# A minibinder against a carboxyltransferase domain

The surface this minibinder covers is a patchwork of loops and short strands, rich in proline and valine, with charged side chains and a short helix at its margins. It belongs to a carboxyltransferase domain-containing protein from Actinomycetes, and the sequence shown may be just one domain of that protein.

Target sequence: MVPPRPLTALRVAPGPRADWFSPAAAHALTSTSWTVQPASDRTGVRLGGNALGRRIGDLPSEPTVIGAIQVPPDGQPIVLGPDAGVSGGYPVLAVVLDADVDALAQVRPGEQVRFRWA

Starting binder, 92 residues: MSEYYSGISPKYAFSVALRFMRAALKTGGINEKAFLDYLRLILIFFEDDKEIADKFKKIINEALKKVKKSKSPEEYIRLFYHYLSKFLERFR

This is the structural model for those sequences.
């Protein structure tokens, strides 16, 4: 059985903390079909899948942008939405391109999301 | 390491950098370290093309000299945009 695929993979560019992640994490970001989690809302789309490894350490506060893919310690990414706070504490591996951000507003819990490097 | 980032258009990396810089302006200014960190990450994305990486490094070094003299967030954005856009003209 082949599960349904999203219409298109969402394009991403590297984020300001991409160096906090191994090549394996960068590969996993684009090779995983991410399941949209029920706790998703306008602050962020929460994704479940292969946990992304990240560096542990102090992270300076960074401004937030819509479409930034933050990776908390549990490795399950959050894609920041329009109501996200002005500053975030989790490293950003990648950022969804402006042209593809609107597709994130249409996803529902249980749906699959995929990414590709632009 | 960079093989997963190979082929990313400098245009998109530049666009992300500008979005973060503009967000920084909204939250109280540009952090010089954060700005330099992102420029360094752009170099990593082109490390497999030494010619491109060397040219970009020269542009970043020139921009950093002028950024160090600036005290205006708008000037940081203008200088970054100016130097990077000259570099990106080669990839139209």
């Amino acid at each position: 059985m082949v599960p349904p695929r999203p219409l298109t993979a969402l394009r991403v560019a590297p984020g300001p903390r991409a160096d906090w992640f191994s090549p394996a994490a960068a590969h996993a970001l684009t090779s995983t079909s991410w399941t949209v989690q029920p706790a998703s809302d306008r602050t962020g789309v929460r994704l479940g899948g292969n946990a992304l490894g990240r560096r542990i350490g102090d992270l300076p506060s960074e401004p937030t942008v819509i479409g930034a893919i933050q990776v908390p310690p549990d490795g399950q990414p959050i894609v920041l939405g329009p109501d996200a706070g002005v500053s975030g504490g989790y490293p950003v591996l990648a950022v969804v391109l402006d042209a593809d951000v609107d597709a994130l507003a249409q996803v529902r819990p249980g749906e699959q999301v995929r990414f590709r490097w632009a | 390491m960079s093989e997963y980032y190979s082929g990313i258009s400098p245009k998109y990396a530049f666009s992300v950098a500008l979005r973060f810089m503009r967000a920084a302006l909204k939250t109280g200014g540009i952090n010089e370290k954060a700005f330099l960190d992102y420029l360094r990450l752009i170099l990593i994305f082109f490390e497999d093309d030494k010619e491109i990486a060397d040219k970009f490094k020269k542009i970043i070094n020139e921009a950093l000299k002028k950024v160090k003299k600036s005290k205006s967030p708008e000037e940081y954005i203008r200088l970054f945009y100016h130097y990077l856009s000259k570099f990106l003209e080669r990839f139209r």

The binder meets this surface with an N-terminal loop and two helices. All structures and binding changes described here come from computation, not laboratory measurement. Each variant is built on and compared with the baseline, the best design up to that point.

## The N-terminal loop and its neighbouring helices

With I8V included, the binder is predicted to track the baseline closely. I8, in the binder's N-terminal loop, rests against target P14, W117 and A118. Valine, one carbon smaller, keeps the last two but loses P14, apparently at little cost. The replacement is not kept.

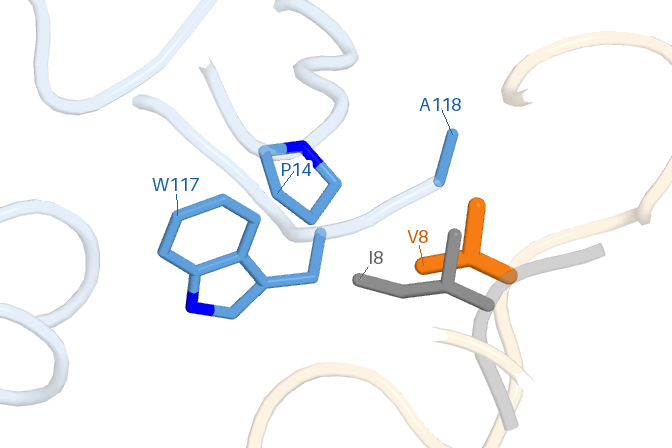
I8V beside target P14, W117 and A118, with the old side chain gray, the new one orange and target residues blue. Each close-up shows one of several predicted models, with close polar atoms joined by dashes; some don't hold up in repeat predictions, and the text doesn't count them.

Where Y4Q, R19L and Y38E are made together, predicted affinity falls steeply. In the baseline, loop residue Y4 lies against target P23, A26 and H27, and Y38 of helix 2 covers target P16. R19 of helix 1 hydrogen-bonds to the backbone of target I66 and V96 and forms a salt bridge with D98, neither of which a leucine side chain can do. The variant has no reliable placement, and the three effects cannot be separated.

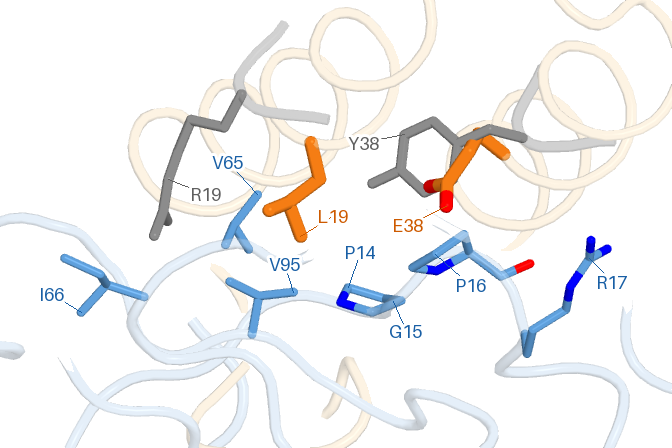
R19L and Y38E laid onto the baseline pose, near target P16, V65 and I66.

When Y12M and F20I are introduced, modelled binding declines. Both sit in helix 1, where Y12 contacts target L97 and A118, and F20 meets P16, V65 and V95. The new side chains remain hydrophobic, yet the binder's position becomes uncertain. The breadth of an aromatic ring may matter at either site or both.

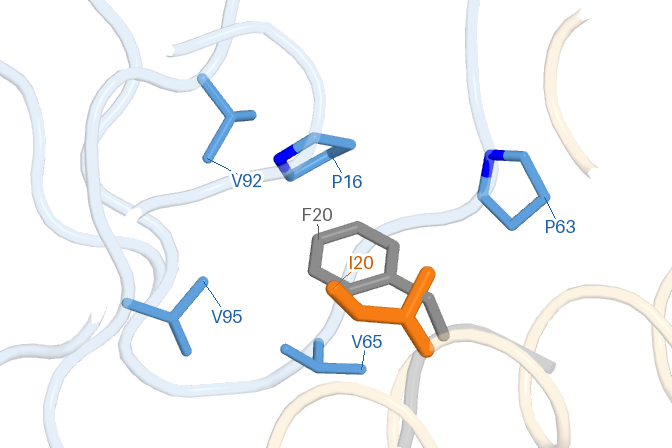
F20I among target P16, V65 and V95.

For Y4R, R19Y and L41Q combined, binding is likely to be far worse than the baseline's. The variant gives up the ring beside the target's short helix, the arginine that pairs with target D98, and a helix 2 leucine touching target P16. No dependable complex emerges to show which loss matters most.

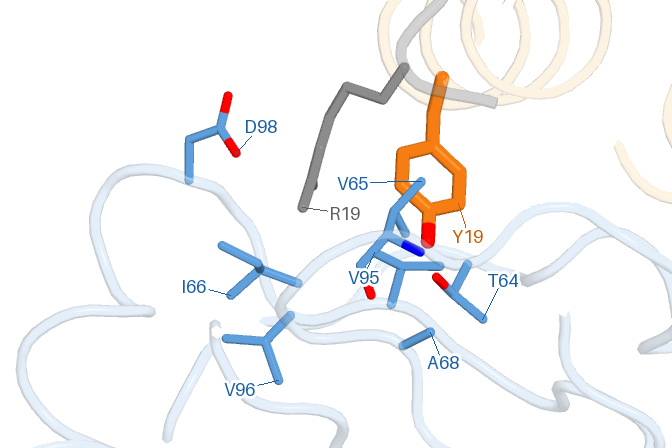
R19Y laid onto the baseline pose, near target I66, V96 and D98.

According to the model, L41I probably leaves affinity unchanged. Isoleucine preserves leucine's contact with target P16 and also reaches G15. This spot seems to accept either branching pattern in a hydrophobic side chain, and the baseline keeps its leucine.

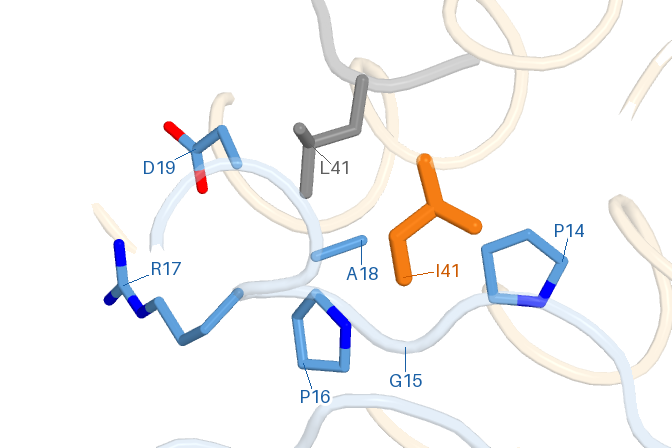
L41I beside target G15 and P16.

## Helix 1 and the target's valines

For V16E, the prediction is much weaker binding. Binder V16 sits against target V95, a simple nonpolar pairing. Glutamate would bring a charge into that hydrophobic setting, and the cost of stripping away its water may explain why no convincing pose is found.

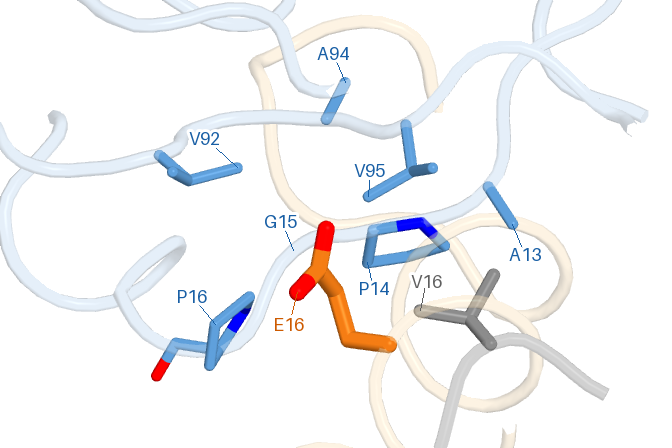
V16E laid onto the baseline pose, near target A13, V92 and V95.

With R19Q, A23Q and A24S included, the binder is expected to fall far short of the baseline. Glutamine can donate hydrogen bonds, but lacks arginine's reach and its charge for target D98. Further along helix 1, A23 rests on target P63 while A24 only grazes it, and both become larger and more polar. The binding geometry is unresolved, and no one replacement can be blamed.

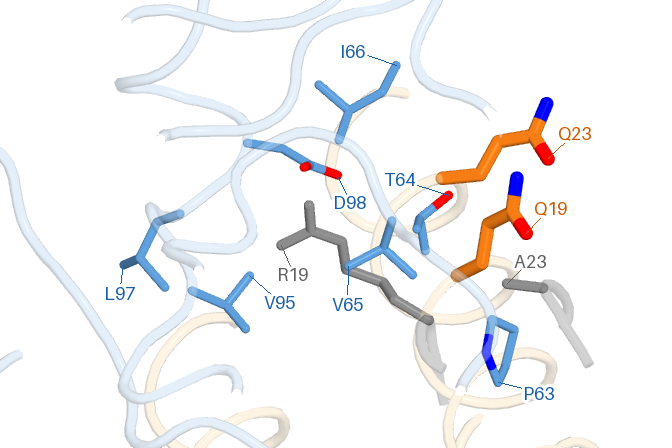
R19Q and A23Q near target P63, I66 and D98.

Where R19H is made alone, computed affinity drops sharply, and the binder no longer docks with any certainty. This isolates position 19. Histidine is shorter than arginine and mostly uncharged at neutral pH, so it probably cannot serve both the backbone of target I66 and V96 and the carboxylate of D98.

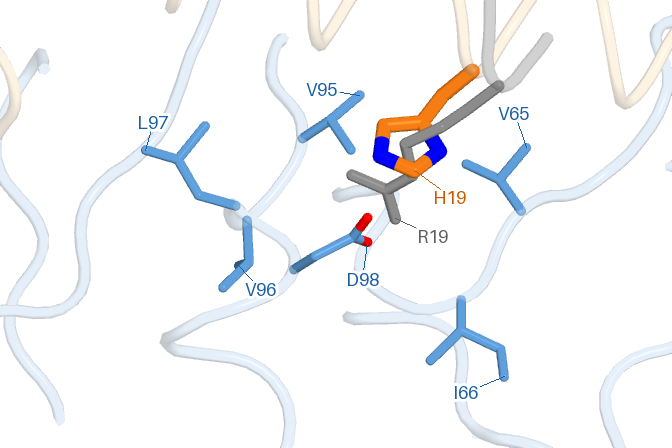
R19H laid onto the baseline pose, near target I66, V96 and D98.

When R19F is introduced, predicted binding declines steeply, again without a trustworthy pose. Phenylalanine supplies bulk but nothing to donate to the target's backbone carbonyls. Every variant lacking R19 has fared badly, which suggests that the site needs arginine's long, positively charged hydrogen-bond donor.

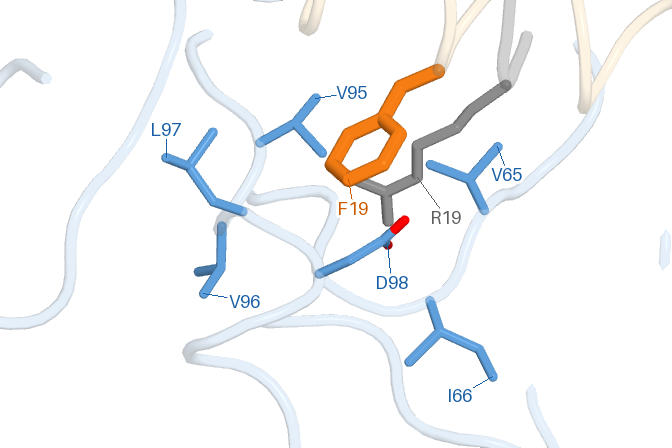
R19F laid onto the baseline pose, near target I66, V96 and D98.

For A23L, binding is likely to be far worse than the baseline's. Binder A23 touches target P63 with just a methyl group, and leucine leaves the complex poorly defined. Since leucine is also nonpolar and comfortable in helices, crowding is the likeliest cause. That reading would also fit the earlier variant with glutamine here.

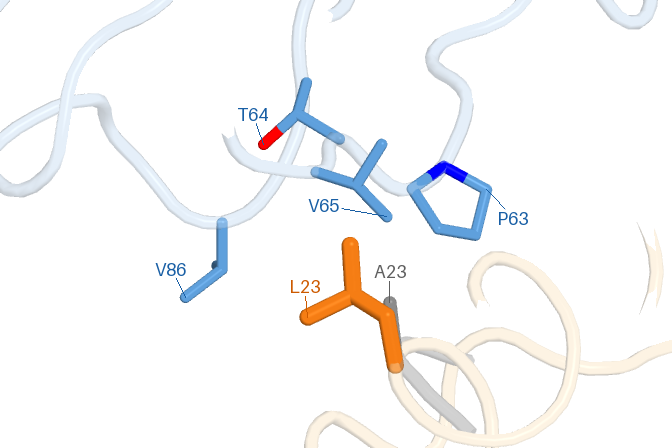
A23L beside target P63, T64 and V65.

## The proline-rich loop and the edges of the interface

According to the model, Y38N probably lowers affinity. The ring of binder Y38 lies against target P16, a common and favorable pairing of aromatic and proline rings. The small polar asparagine probably cannot provide that cover, and its placement is too uncertain to describe.

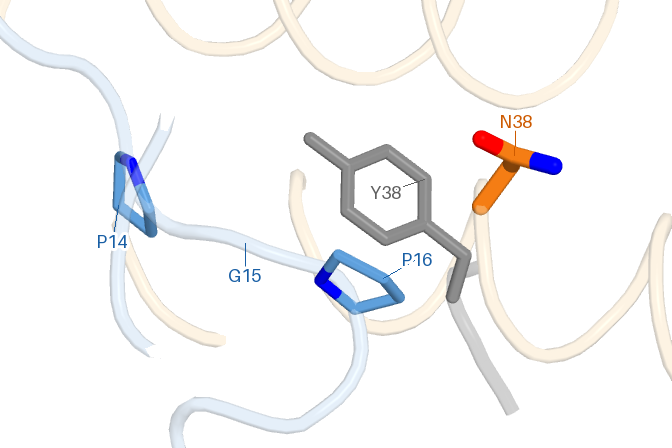
Y38N laid onto the baseline pose, near target P14, G15 and P16.

For Y4D, F14V and F20Y together, the prediction is much stronger binding. D4 trades tyrosine's broad contact with the target's short helix for a hydrogen bond to H27, a natural partner for a carboxylate. Y20 keeps phenylalanine's contacts with target P16, V65 and V95 and adds P63. Binder position 14 has no steady target contact before or after.

The interface also shifts elsewhere. Binder S9 gains a backbone-to-backbone hydrogen bond with target A118, and N31 reaches target P60. Target R17 now hydrogen-bonds to the backbone of binder A34, losing both its salt bridge with D37 and its unfavorable proximity to K33. Binder T27 leaves target V86. The gain belongs to the three replacements as a set, and this variant becomes the baseline.

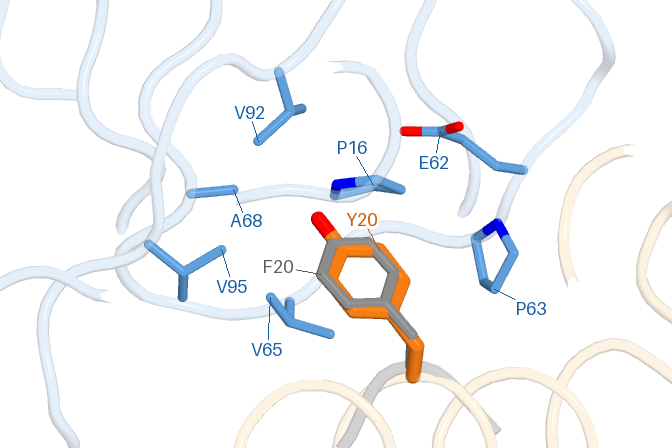
F20Y among target P16, P63, V65 and V95.

With S9N, Y38S and L41E included, the binder is expected to underperform the new baseline badly. Binder S9 bonds through its backbone, which asparagine could in principle also do. Y38, however, now covers target G15 and P16 and hydrogen-bonds to the backbone of P14, beyond a serine's likely reach. L41 now touches target A18 and D19, where glutamate risks charge repulsion. With no credible pose, these explanations remain tentative.

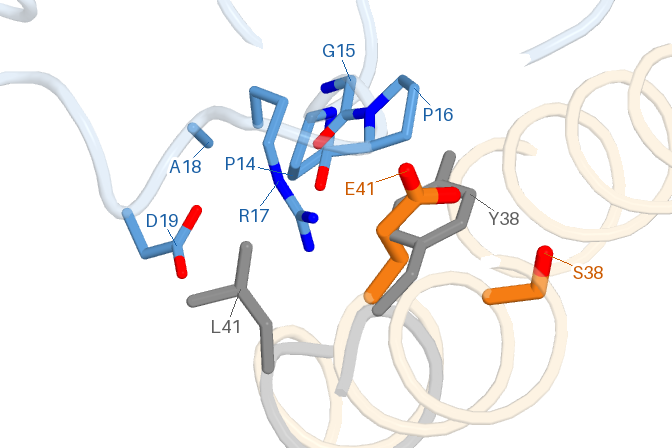
Y38S and L41E laid onto the baseline pose, near target P14, P16 and D19.

Where V16Y and A34Y are made, predicted affinity falls sharply. Binder V16 fits against target A13 and V95, while A34 of helix 2 touches target P60 and bonds to R17 through its backbone. A large ring at either close approach could force the proteins apart, consistent with the lack of a settled complex.

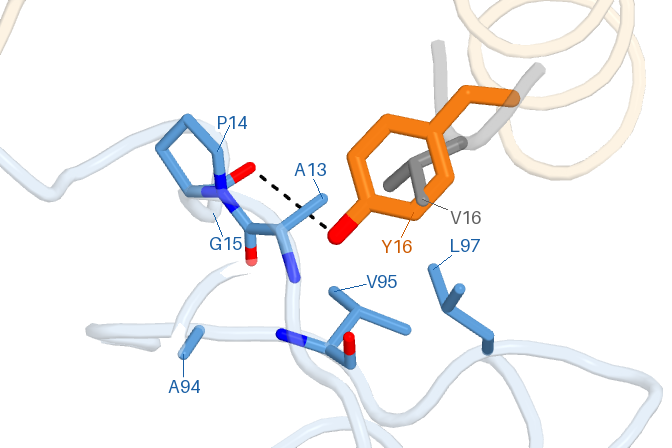
V16Y near target A13, P14 and V95.

When Y12S and Y20N are introduced, modelled binding weakens greatly and the pose becomes unreliable. Small polar groups replace the rings that cover target L97 and A118 and the P16, P63, V65 and V95 cluster. Much nonpolar contact is presumably lost, although both replacements of this pair remain possible causes.

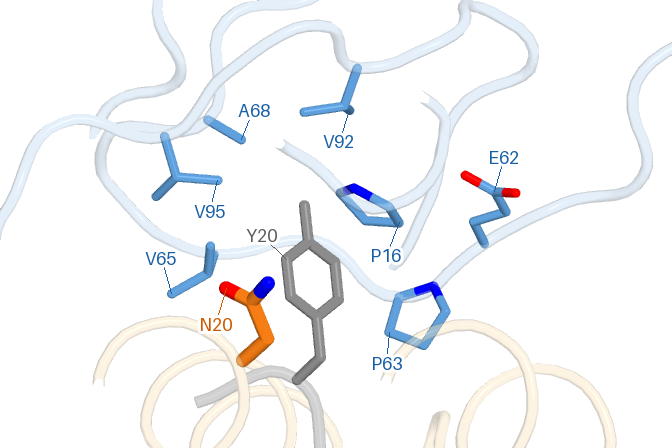
Y20N among target P16, P63, V65 and V95.

## The binder's loops and flanking tyrosines

For I8V, now made in the current baseline, binding is likely to be better. Isoleucine and valine both contact target P14 and W117, so the contacts do not explain the gain. The same replacement was neutral in the starting design, a reminder that an effect can depend on the surrounding sequence. V8 is carried forward.

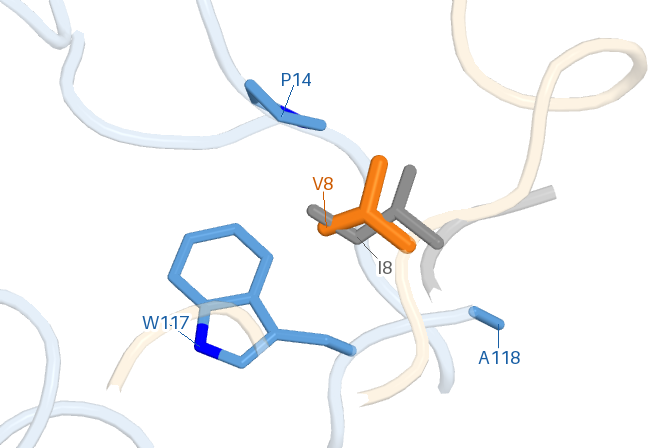
I8V beside target P14, W117 and A118.

According to the model, Y12N with Y38F probably lowers affinity. N12 still touches target L97 and A118 and gains a hydrogen bond to the A118 backbone, but loses tyrosine's bond to target R11. F38 still covers target G15 and P16, but has no hydroxyl for the P14 backbone. Binder V16 also loses target A13. The new hydrogen bond seems not to repay these losses, and both tyrosines stay.

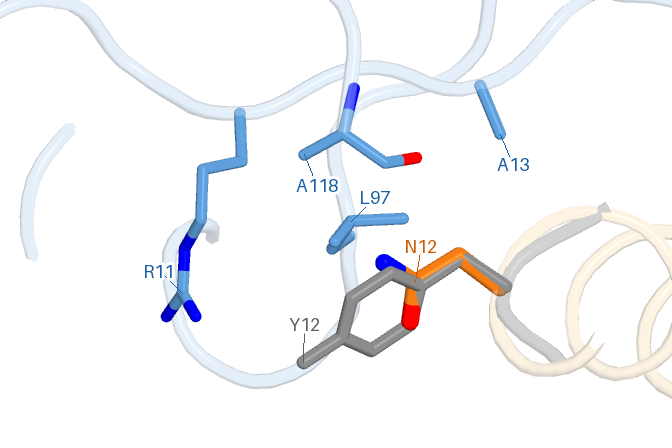
Y12N near target R11, L97 and A118.

For M21L with G29I, the prediction is stronger binding. Position 21 in helix 1 has no steady target contact with either side chain. G29, in the loop between the helices, has none either, but isoleucine there reaches target S61, E62, P63, V86 and S87. Binder Y38 also gains nonpolar contact with target P14. The surface buried by I29 is the most plausible explanation, though L21 may help indirectly. Both join the baseline.

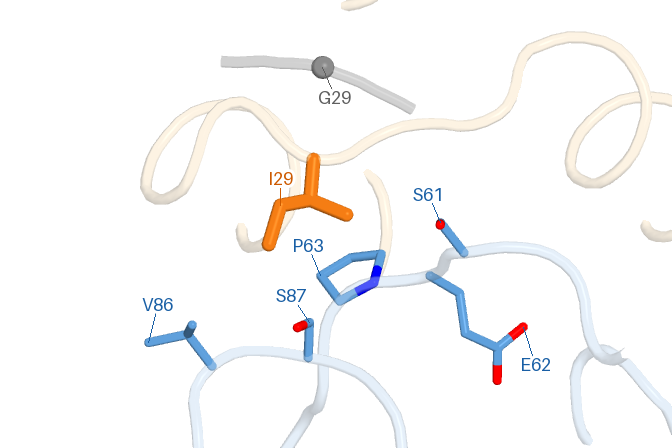
G29I against target S61, E62, P63, V86 and S87.

With S6P, Y38F and I42V included, the binder is expected to underperform the baseline. Proline at loop position 6 rests on target W117, which serine only brushes, and binder Y5 gains target P14. However, F38 loses both the hydrogen bond and the nonpolar contact with P14, and binder D4 sits less closely against target H27. Position 42 in helix 2 has no steady target contact either way. Both variants carrying Y38F do worse, which points to a role for the hydroxyl without isolating it. The baseline stands.

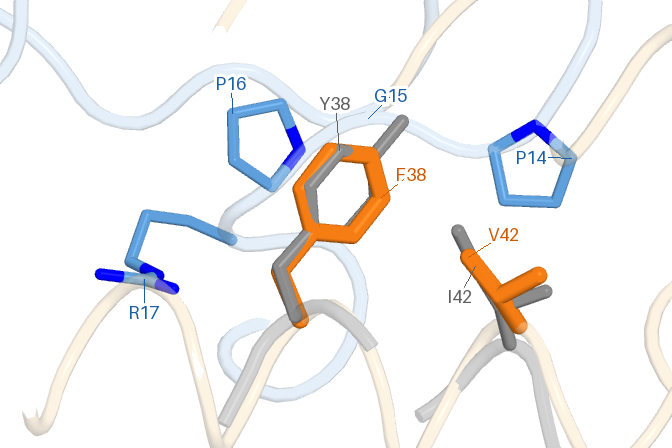
Y38F and I42V near target P14, G15 and P16.

## What this surface asks of a binder

The best design overall carries Y4D, I8V, F14V, F20Y, M21L and G29I. It is predicted to bind far better than the starting design, through a confidently modelled interface.

Final sequence: MSEDYSGVSPKYAVSVALRYLRAALKTGIINEKAFLDYLRLILIFFEDDKEIADKFKKIINEALKKVKKSKSPEEYIRLFYHYLSKFLERFR

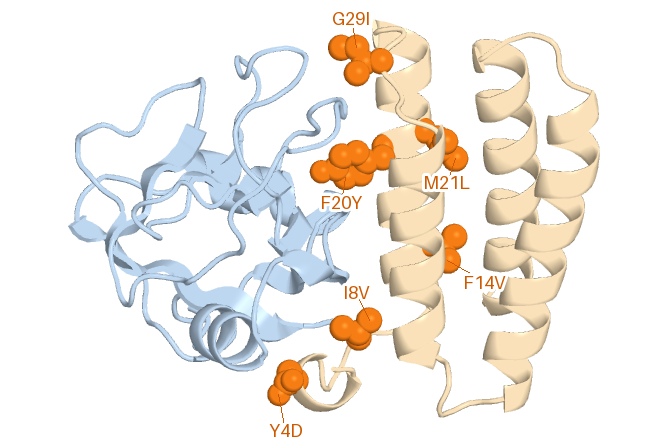
The whole final complex, with the target pale blue, the binder pale orange and side chains that differ from the start as orange spheres.

The predictions favor arginine at binder position 19, hydrogen-bonded to the backbone of target I66 and V96 and lying against D98, although the starting salt bridge is not seen in the final model. Around it, they favor compact nonpolar residues: valine at 16 against target V95, and alanine at 23 against target P63. Tyrosine suits position 38, where its ring covers target P16 and its hydroxyl reaches the P14 backbone. Tyrosines at 12 and 20 also appear well matched to their hydrophobic patches, though neither position is varied alone.

At the edges, the predictions favor valine at 8 beside target W117. Aspartate at 4, bonding to target H27, and isoleucine at 29, against target P63 and V86, are each supported as part of a combination. Position 41 accepts leucine or isoleucine in the starting design.

The changes to avoid, on these predictions, are removing R19, putting a negative charge at 16, enlarging 23 and shrinking 38 to a small polar residue. Adding large rings at both 16 and 34, or giving up the rings at both 12 and 20, is also disfavored.